The target is a DUF4352 domain-containing protein from Actinomadura.

Target sequence: MTPPGQTSPGSSRPTPSPSLVENNGTLESPLSDFKASVLGVSWATTLTDPQNGTTKPKGRYLLVRLALRNITKHPTHPPAHLSLHTADASEYAPEWDQTFGQTVLVGRGKVNDLNPGARTTLVLVYDIPAGTKPKAVAELKL

Starting minibinder: LSKKEKIRVEVEFEGELFVFFLTEKQYKIFKRYAEKYKKGEGINAPIFGQFLSMLRNMVEAESQ

All structures and outcomes described here were computed, not measured, and may not reflect real binding.

## Step 1: Q50V

Q50, in the binder's second helix, lay against target F100, V104, K110, V111 and N112 and hydrogen-bonded to the V111 backbone. Variant Q50V showed a large predicted loss in affinity and could not be placed reliably on the target. Valine is short and has no polar group, so it probably gave up both the reach and the hydrogen bond. The starting design remained the parent sequence, the best so far on which each step builds.

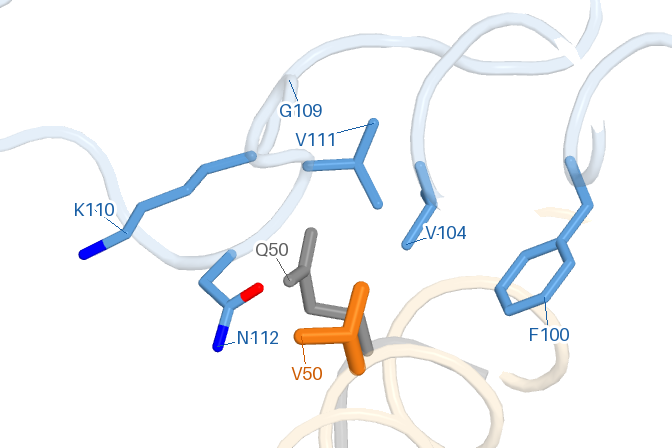
Q50V near target F100, V104, K110, V111 and N112, with the old side chain gray, the new one orange and target residues blue. Dashes in these pictures mark polar contacts in a single prediction; the discussion ignores those that don't recur across predictions.

## Step 2: Y33V, I43K and Q50L

Binder Y33, in the first helix, touched target Q51, F100 and L105. I43, in a loop, also touched Q51, and Q50 bonded to V111. With Y33V, I43K and Q50L made, the binder was expected to bind far worse. No dependable pose emerged, and the loss could not be assigned to any one mutation.

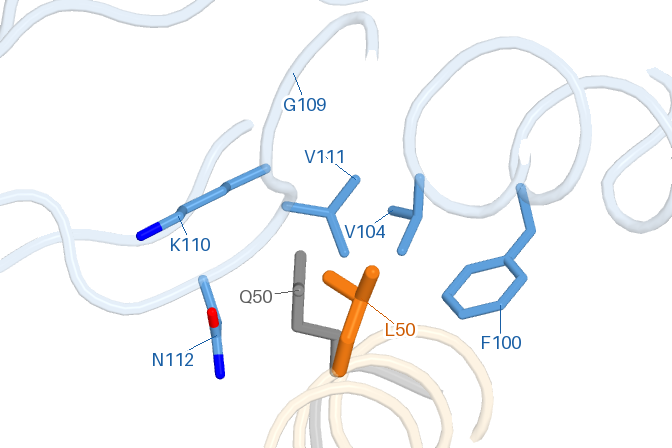
Q50L, overlaid on the earlier pose, near target F100, V104 and V111.

## Step 3: E41I and Q50L

Binder loop residue E41 only grazed target Q51, while Q50 held its bond to V111. Carrying E41I and Q50L, the binder was severely impaired in predicted binding, and its placement was again uncertain. Leucine, like valine, cannot make that side-chain hydrogen bond, a plausible cause, although E41I may have contributed.

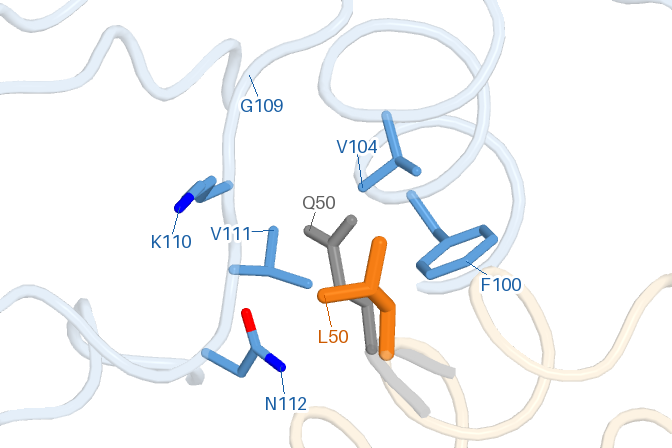
Q50L beside target F100, V104, K110, V111 and N112.

## Step 4: I43H

Binder I43 rested against target Q51. For the I43H variant, predicted binding deteriorated. Histidine made no lasting contact with the target, and binder K36 lost its hydrogen bond to Q51. A nonpolar side chain here may help hold Q51 where K36 can reach it.

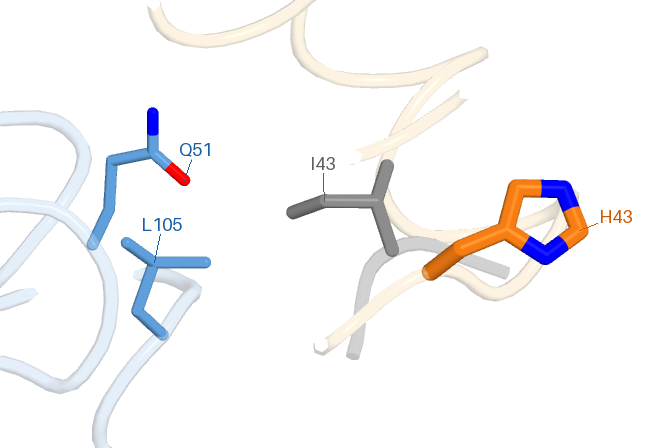
I43H with target Q51 and L105.

## Step 5: Y33I, E41Q and S53I

Binder Y33 spanned target Q51, F100 and L105, E41 brushed Q51, and S53 in the second helix had no regular partner. With Y33I, E41Q and S53I, computed affinity was sharply lowered. I33 reached only Q51, Q41 made no stable contact, and I53 met target N112. Losing the ring's cover of the hydrophobic F100 and L105 was a likely cost, though it was not tested alone here.

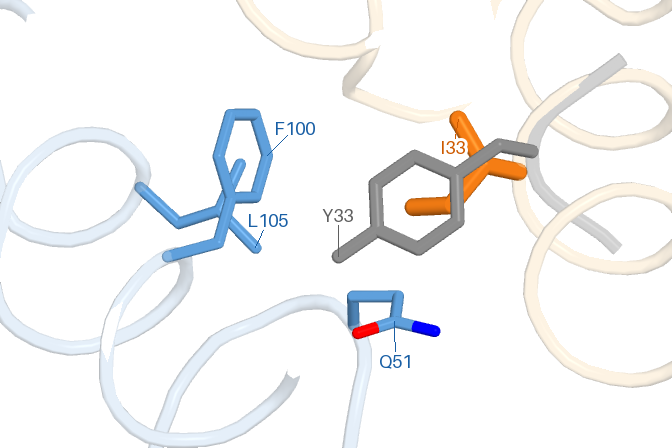
Y33I with target Q51, F100 and L105.

## Step 6: I29E, R32A and M58F

In the binder's first helix, I29 touched target W96 and D97, and R32 hydrogen-bonded to N52. In the second, M58 touched A80 and W96. Variant I29E/R32A/M58F gave a large predicted loss in affinity, with no trustworthy pose. Placing a glutamate near the acidic D97 while removing a positive charge could have been unfavorable, but the mutations' effects were not separable.

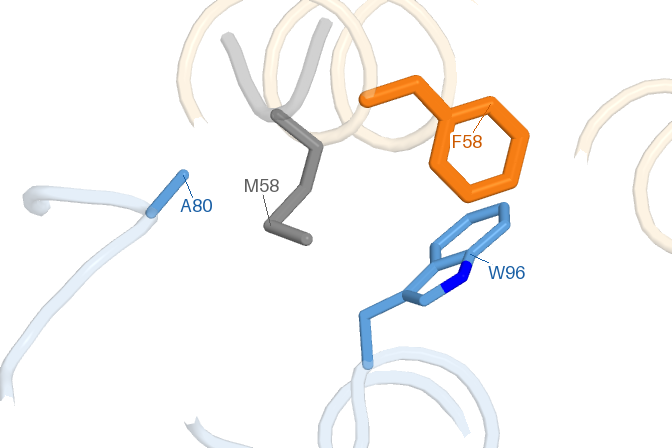
M58F, overlaid on the earlier pose, near target A80 and W96.

## Step 7: Y33S and M54L

Binder Y33 covered target Q51, F100 and L105, while M54 sat among W96, T99, F100 and V111. Once Y33S and M54L were made, the binder was predicted to bind much worse and had no well-defined position. Both original residues touched F100, so either the tiny serine or the branched leucine might have disturbed packing there.

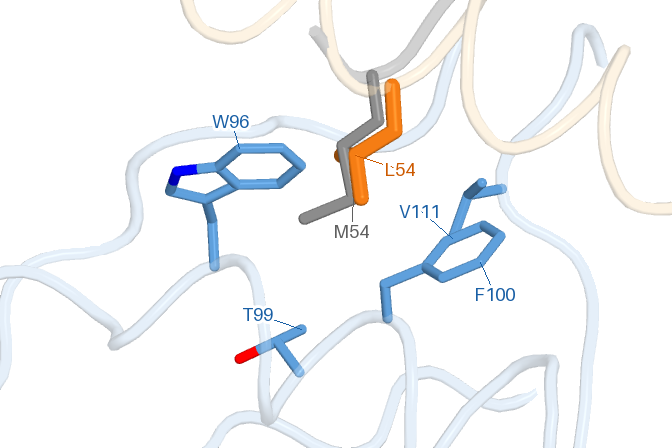
M54L among target W96, T99, F100 and V111.

## Step 8: Y33F, K36L and L55R

Binder Y33 and K36 both touched target Q51, K36 through a hydrogen bond, and L55 lay on W96. Carrying Y33F, K36L and L55R, the binder was greatly impaired in modelled binding, and no convincing complex formed. The ring at 33 survived, but its hydroxyl and the K36 amine were gone and a charge replaced a hydrophobic side chain. Any of these could have mattered.

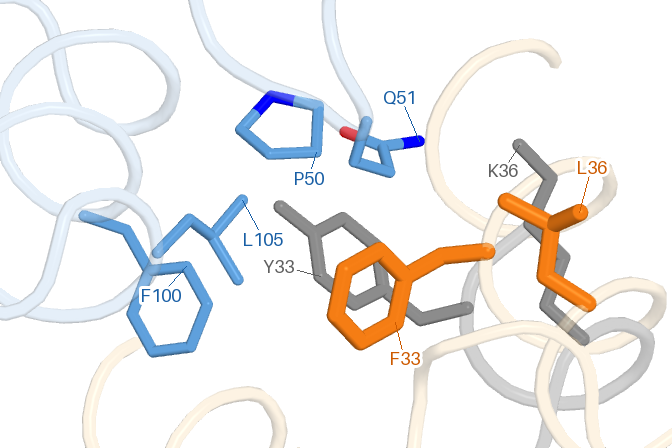
Y33F and K36L near target P50, Q51, F100 and L105.

## Step 9: A61V

A61, near the end of the binder's second helix, touched target H81. For the A61V variant, predicted binding persisted essentially unchanged. Valine met the same histidine and found no new partner, suggesting that extra bulk at this edge offered little. The mutation was not kept.

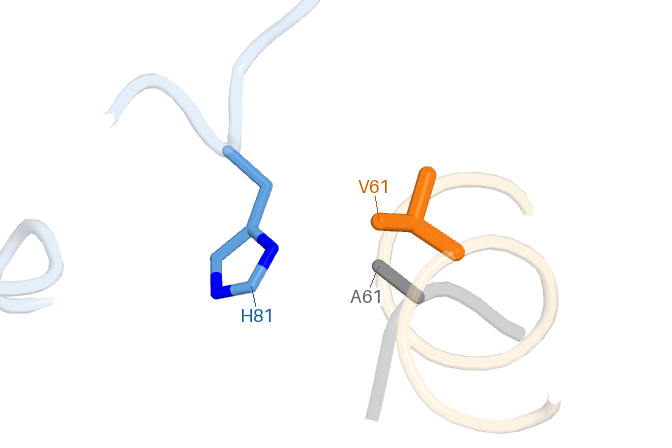
A61V beside target H81.

## Step 10: K39E and N57L

Binder K39 had no consistent target contact, and N57 skimmed the target loop at H77, P78 and A80. With K39E and N57L, expected affinity was lowered. L57 settled against H77, while E39 stayed unengaged. These contacts did not explain the decline.

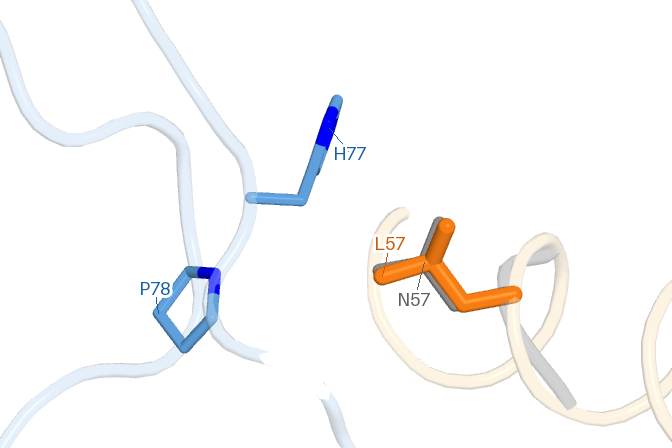
N57L near target H77 and P78, with the old binder overlaid on the new pose.

## Step 11: R32K

Binder R32 hydrogen-bonded to target N52. Variant R32K showed no real change in predicted affinity. Lysine kept that bond and added a salt bridge to target D97, and binder M54 picked up A80. Either positive side chain apparently served here, and the extra contacts brought no clear benefit. The parent sequence kept arginine.

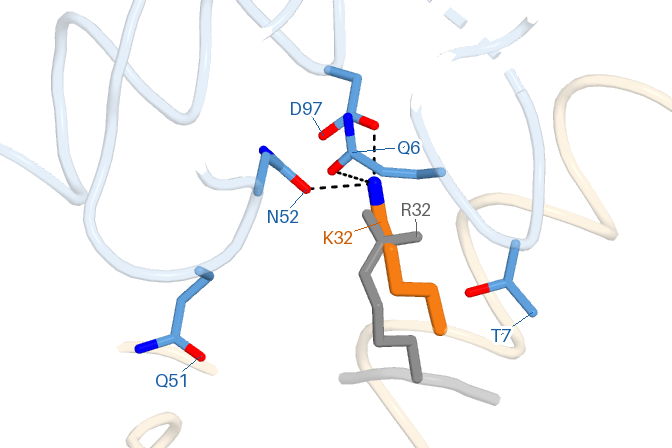
R32K with target Q51, N52 and D97.

## Step 12: L55F

Binder L55 lay on target W96. With L55F made, the binder was predicted to bind better. Phenylalanine kept the same partner, and its ring probably offered the tryptophan a broader surface. Binder Y33 also gained contact with W96, although I29 left D97 and Q50 left F100. This variant became the parent sequence.

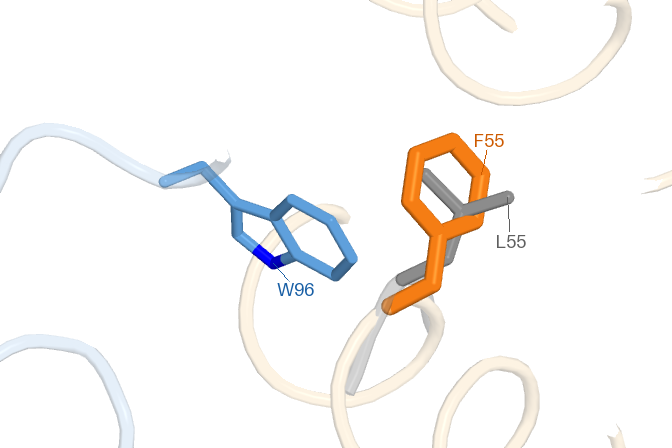
L55F beside target W96.

## Step 13: Y33V

Binder Y33 now touched target Q51, W96 and F100. Carrying Y33V, the binder was heavily impaired in predicted binding and could not be positioned with confidence. As a lone mutation, this showed that the tyrosine mattered in its own right. Valine presumably could not reach across the target's aromatic residues, and it also lacks the hydroxyl.

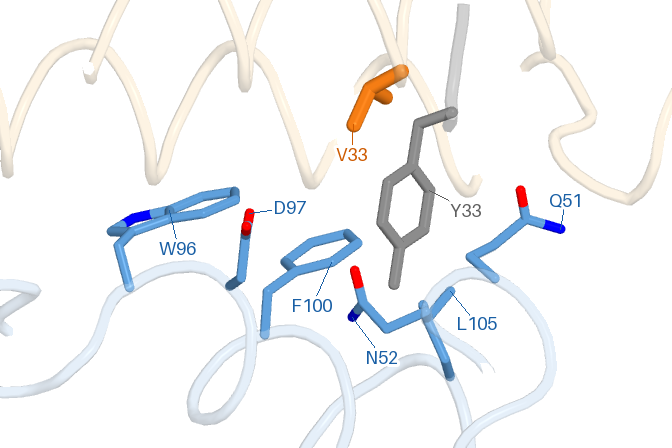
Y33V near target Q51, W96, D97 and F100.

## Step 14: I43F and Q50E

Binder I43 touched target Q51, while Q50 lay against V104, K110, V111 and N112 and bonded to the V111 backbone. For the I43F/Q50E variant, computed binding deteriorated.

F43 extended to target F100 and L105, and E50 kept the V111 bond while adding hydrogen bonds to N112. Binder Y33 also bonded to D97, but I47 lost F100. Crowding by the new ring or partial burial of the new charge might have outweighed the gains, though the contacts gave no clear answer.

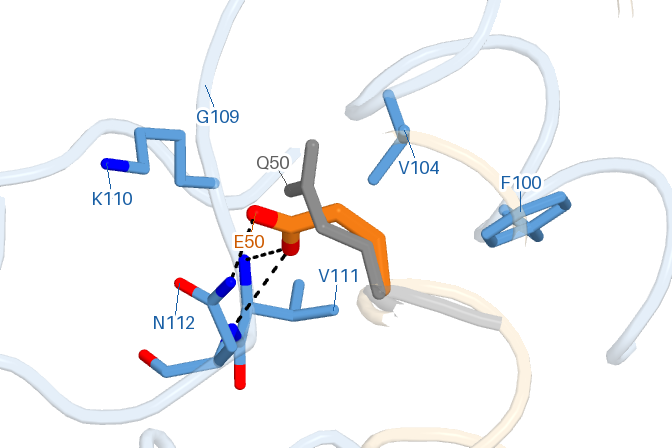
Q50E with target V104, K110, V111 and N112.

## Step 15: I29V and G42A

Binder I29 touched target W96, and loop residue G42 lightly met Q51. With I29V and G42A, predicted affinity was lowered. V29 still touched W96 and A42 reached target P50, but the binder shifted. Its Q50 lost packing against V111, despite new contacts from Y33, K36 and I47. Either a smaller side chain on W96 or a less flexible loop could have been responsible.

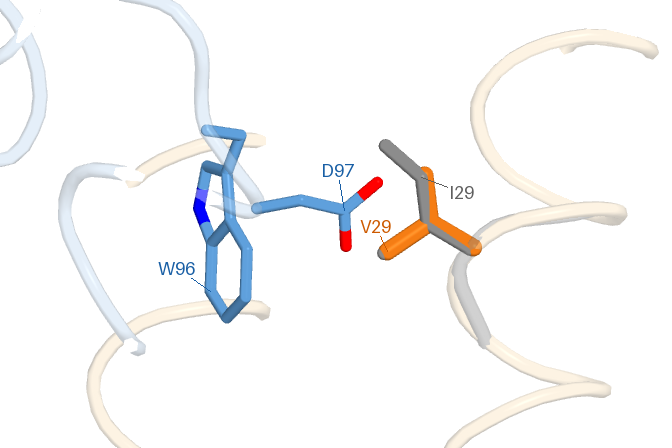
I29V near target W96 and D97, with the old binder overlaid on the new pose.

## Step 16: M54F and N57H

Binder M54 sat among target A80, W96, T99, F100 and V111, and N57 hydrogen-bonded to H77. Variant M54F/N57H gave a predicted gain in affinity.

F54 gave up F100 but kept the other partners and reached P79 and L122, while H57 touched H77 without the hydrogen bond. Elsewhere, binder I29 regained D97, I47 gained L105 and Y33 left W96. The ring at 54 plausibly filled its largely nonpolar pocket better, though neither mutation was tested alone. Both entered the parent sequence.

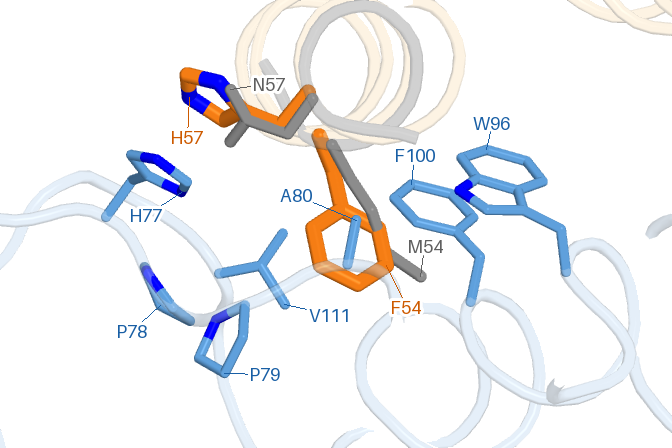
M54F and N57H with target H77, P79, A80, W96 and V111.

## Step 17: I47L and F55R

Binder I47, in the second helix, touched target F100 and L105, and F55 lay on W96. When I47L and F55R were made, the binder was expected to bind far worse. L47 added V104 and R55 still touched W96, but the pose moved and binder R32 lost a salt bridge to D97. As in step 8, arginine at 55 accompanied a large loss, hinting that charge suited this spot poorly, although it never appeared alone.

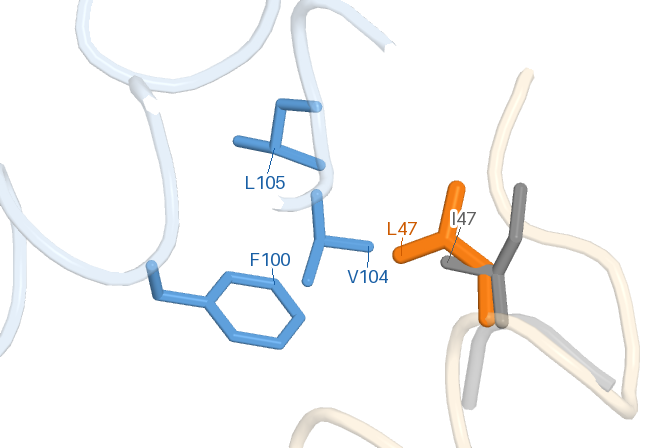
I47L near target F100, V104 and L105, with the old binder overlaid on the new pose.

## Step 18: F55Y, H57S and M58F

Binder F55 and M58 both touched target W96, and H57 lay against H77. Carrying F55Y, H57S and M58F, the binder was improved in predicted binding and became the parent sequence.

Y55 stayed on W96, S57 only skimmed the H77 loop, and F58 bridged A80, H81 and W96. The binder shifted, with Y33 gaining a hydrogen bond to D97 as I29 left it. More aromatic surface around W96 may have helped, with serine making room, but the credit could not be divided. M58F had also been part of step 6, a reminder that a combination does not condemn each of its members.

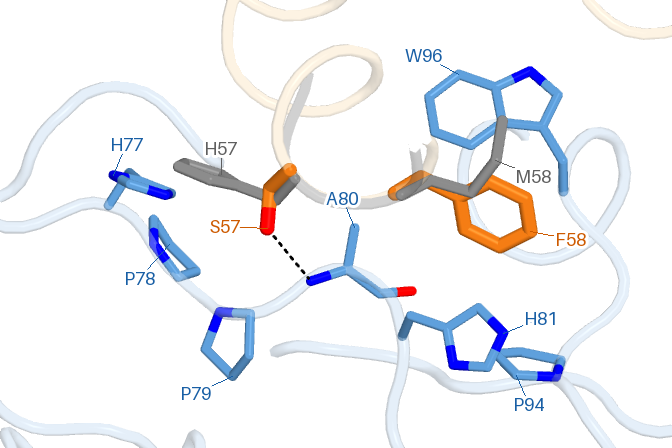
M58F and H57S near target H77, A80, H81 and W96, with the old binder overlaid on the new pose.

## The resulting design

The best design overall differed from the start by M54F, L55Y, N57S and M58F, all in the second helix. It was predicted to bind far better than the starting design, with a confidently modelled interface.

Final sequence: LSKKEKIRVEVEFEGELFVFFLTEKQYKIFKRYAEKYKKGEGINAPIFGQFLSFYRSFVEAESQ

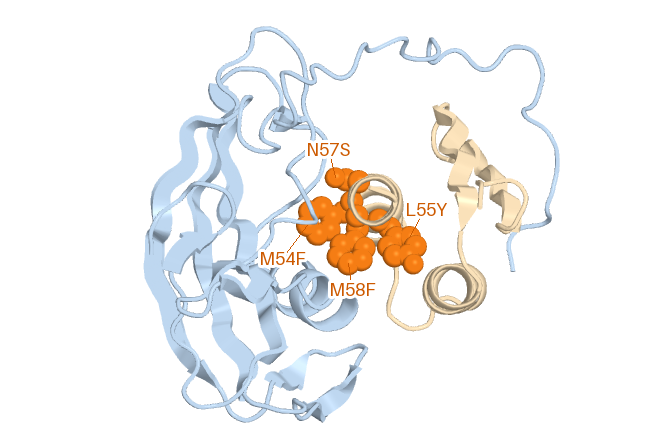
The whole final complex, with the target pale blue, the binder pale orange and side chains that differ from the start as orange spheres.

## What this target wants

The predictions favor hydrophobic, especially aromatic, packing around target W96. Binder F54, Y55 and F58 surrounded it together with the unchanged I29 and F51, and F54 also reached the pocket formed by P78, P79, A80, T99, V111 and L122. Binder Y33, I47 and F51 covered the neighboring F100.

They also favor keeping the polar anchors: glutamine at binder position 50 for the V111 backbone, tyrosine at 33 and arginine or lysine at 32 for D97, and K36 with I43 for Q51. Position 61 accepted alanine or valine, and position 57 needed no firm contact in the final design.

The clearest mutations to avoid were valine at 33 or 50 and histidine at 43, each predicted to weaken binding alone. Arginine at 55 and glutamate at 29 were suspect only from combinations. Additional contacts did not by themselves bring a predicted gain; the improved designs all added an aromatic ring against W96 while keeping Y33 and Q50.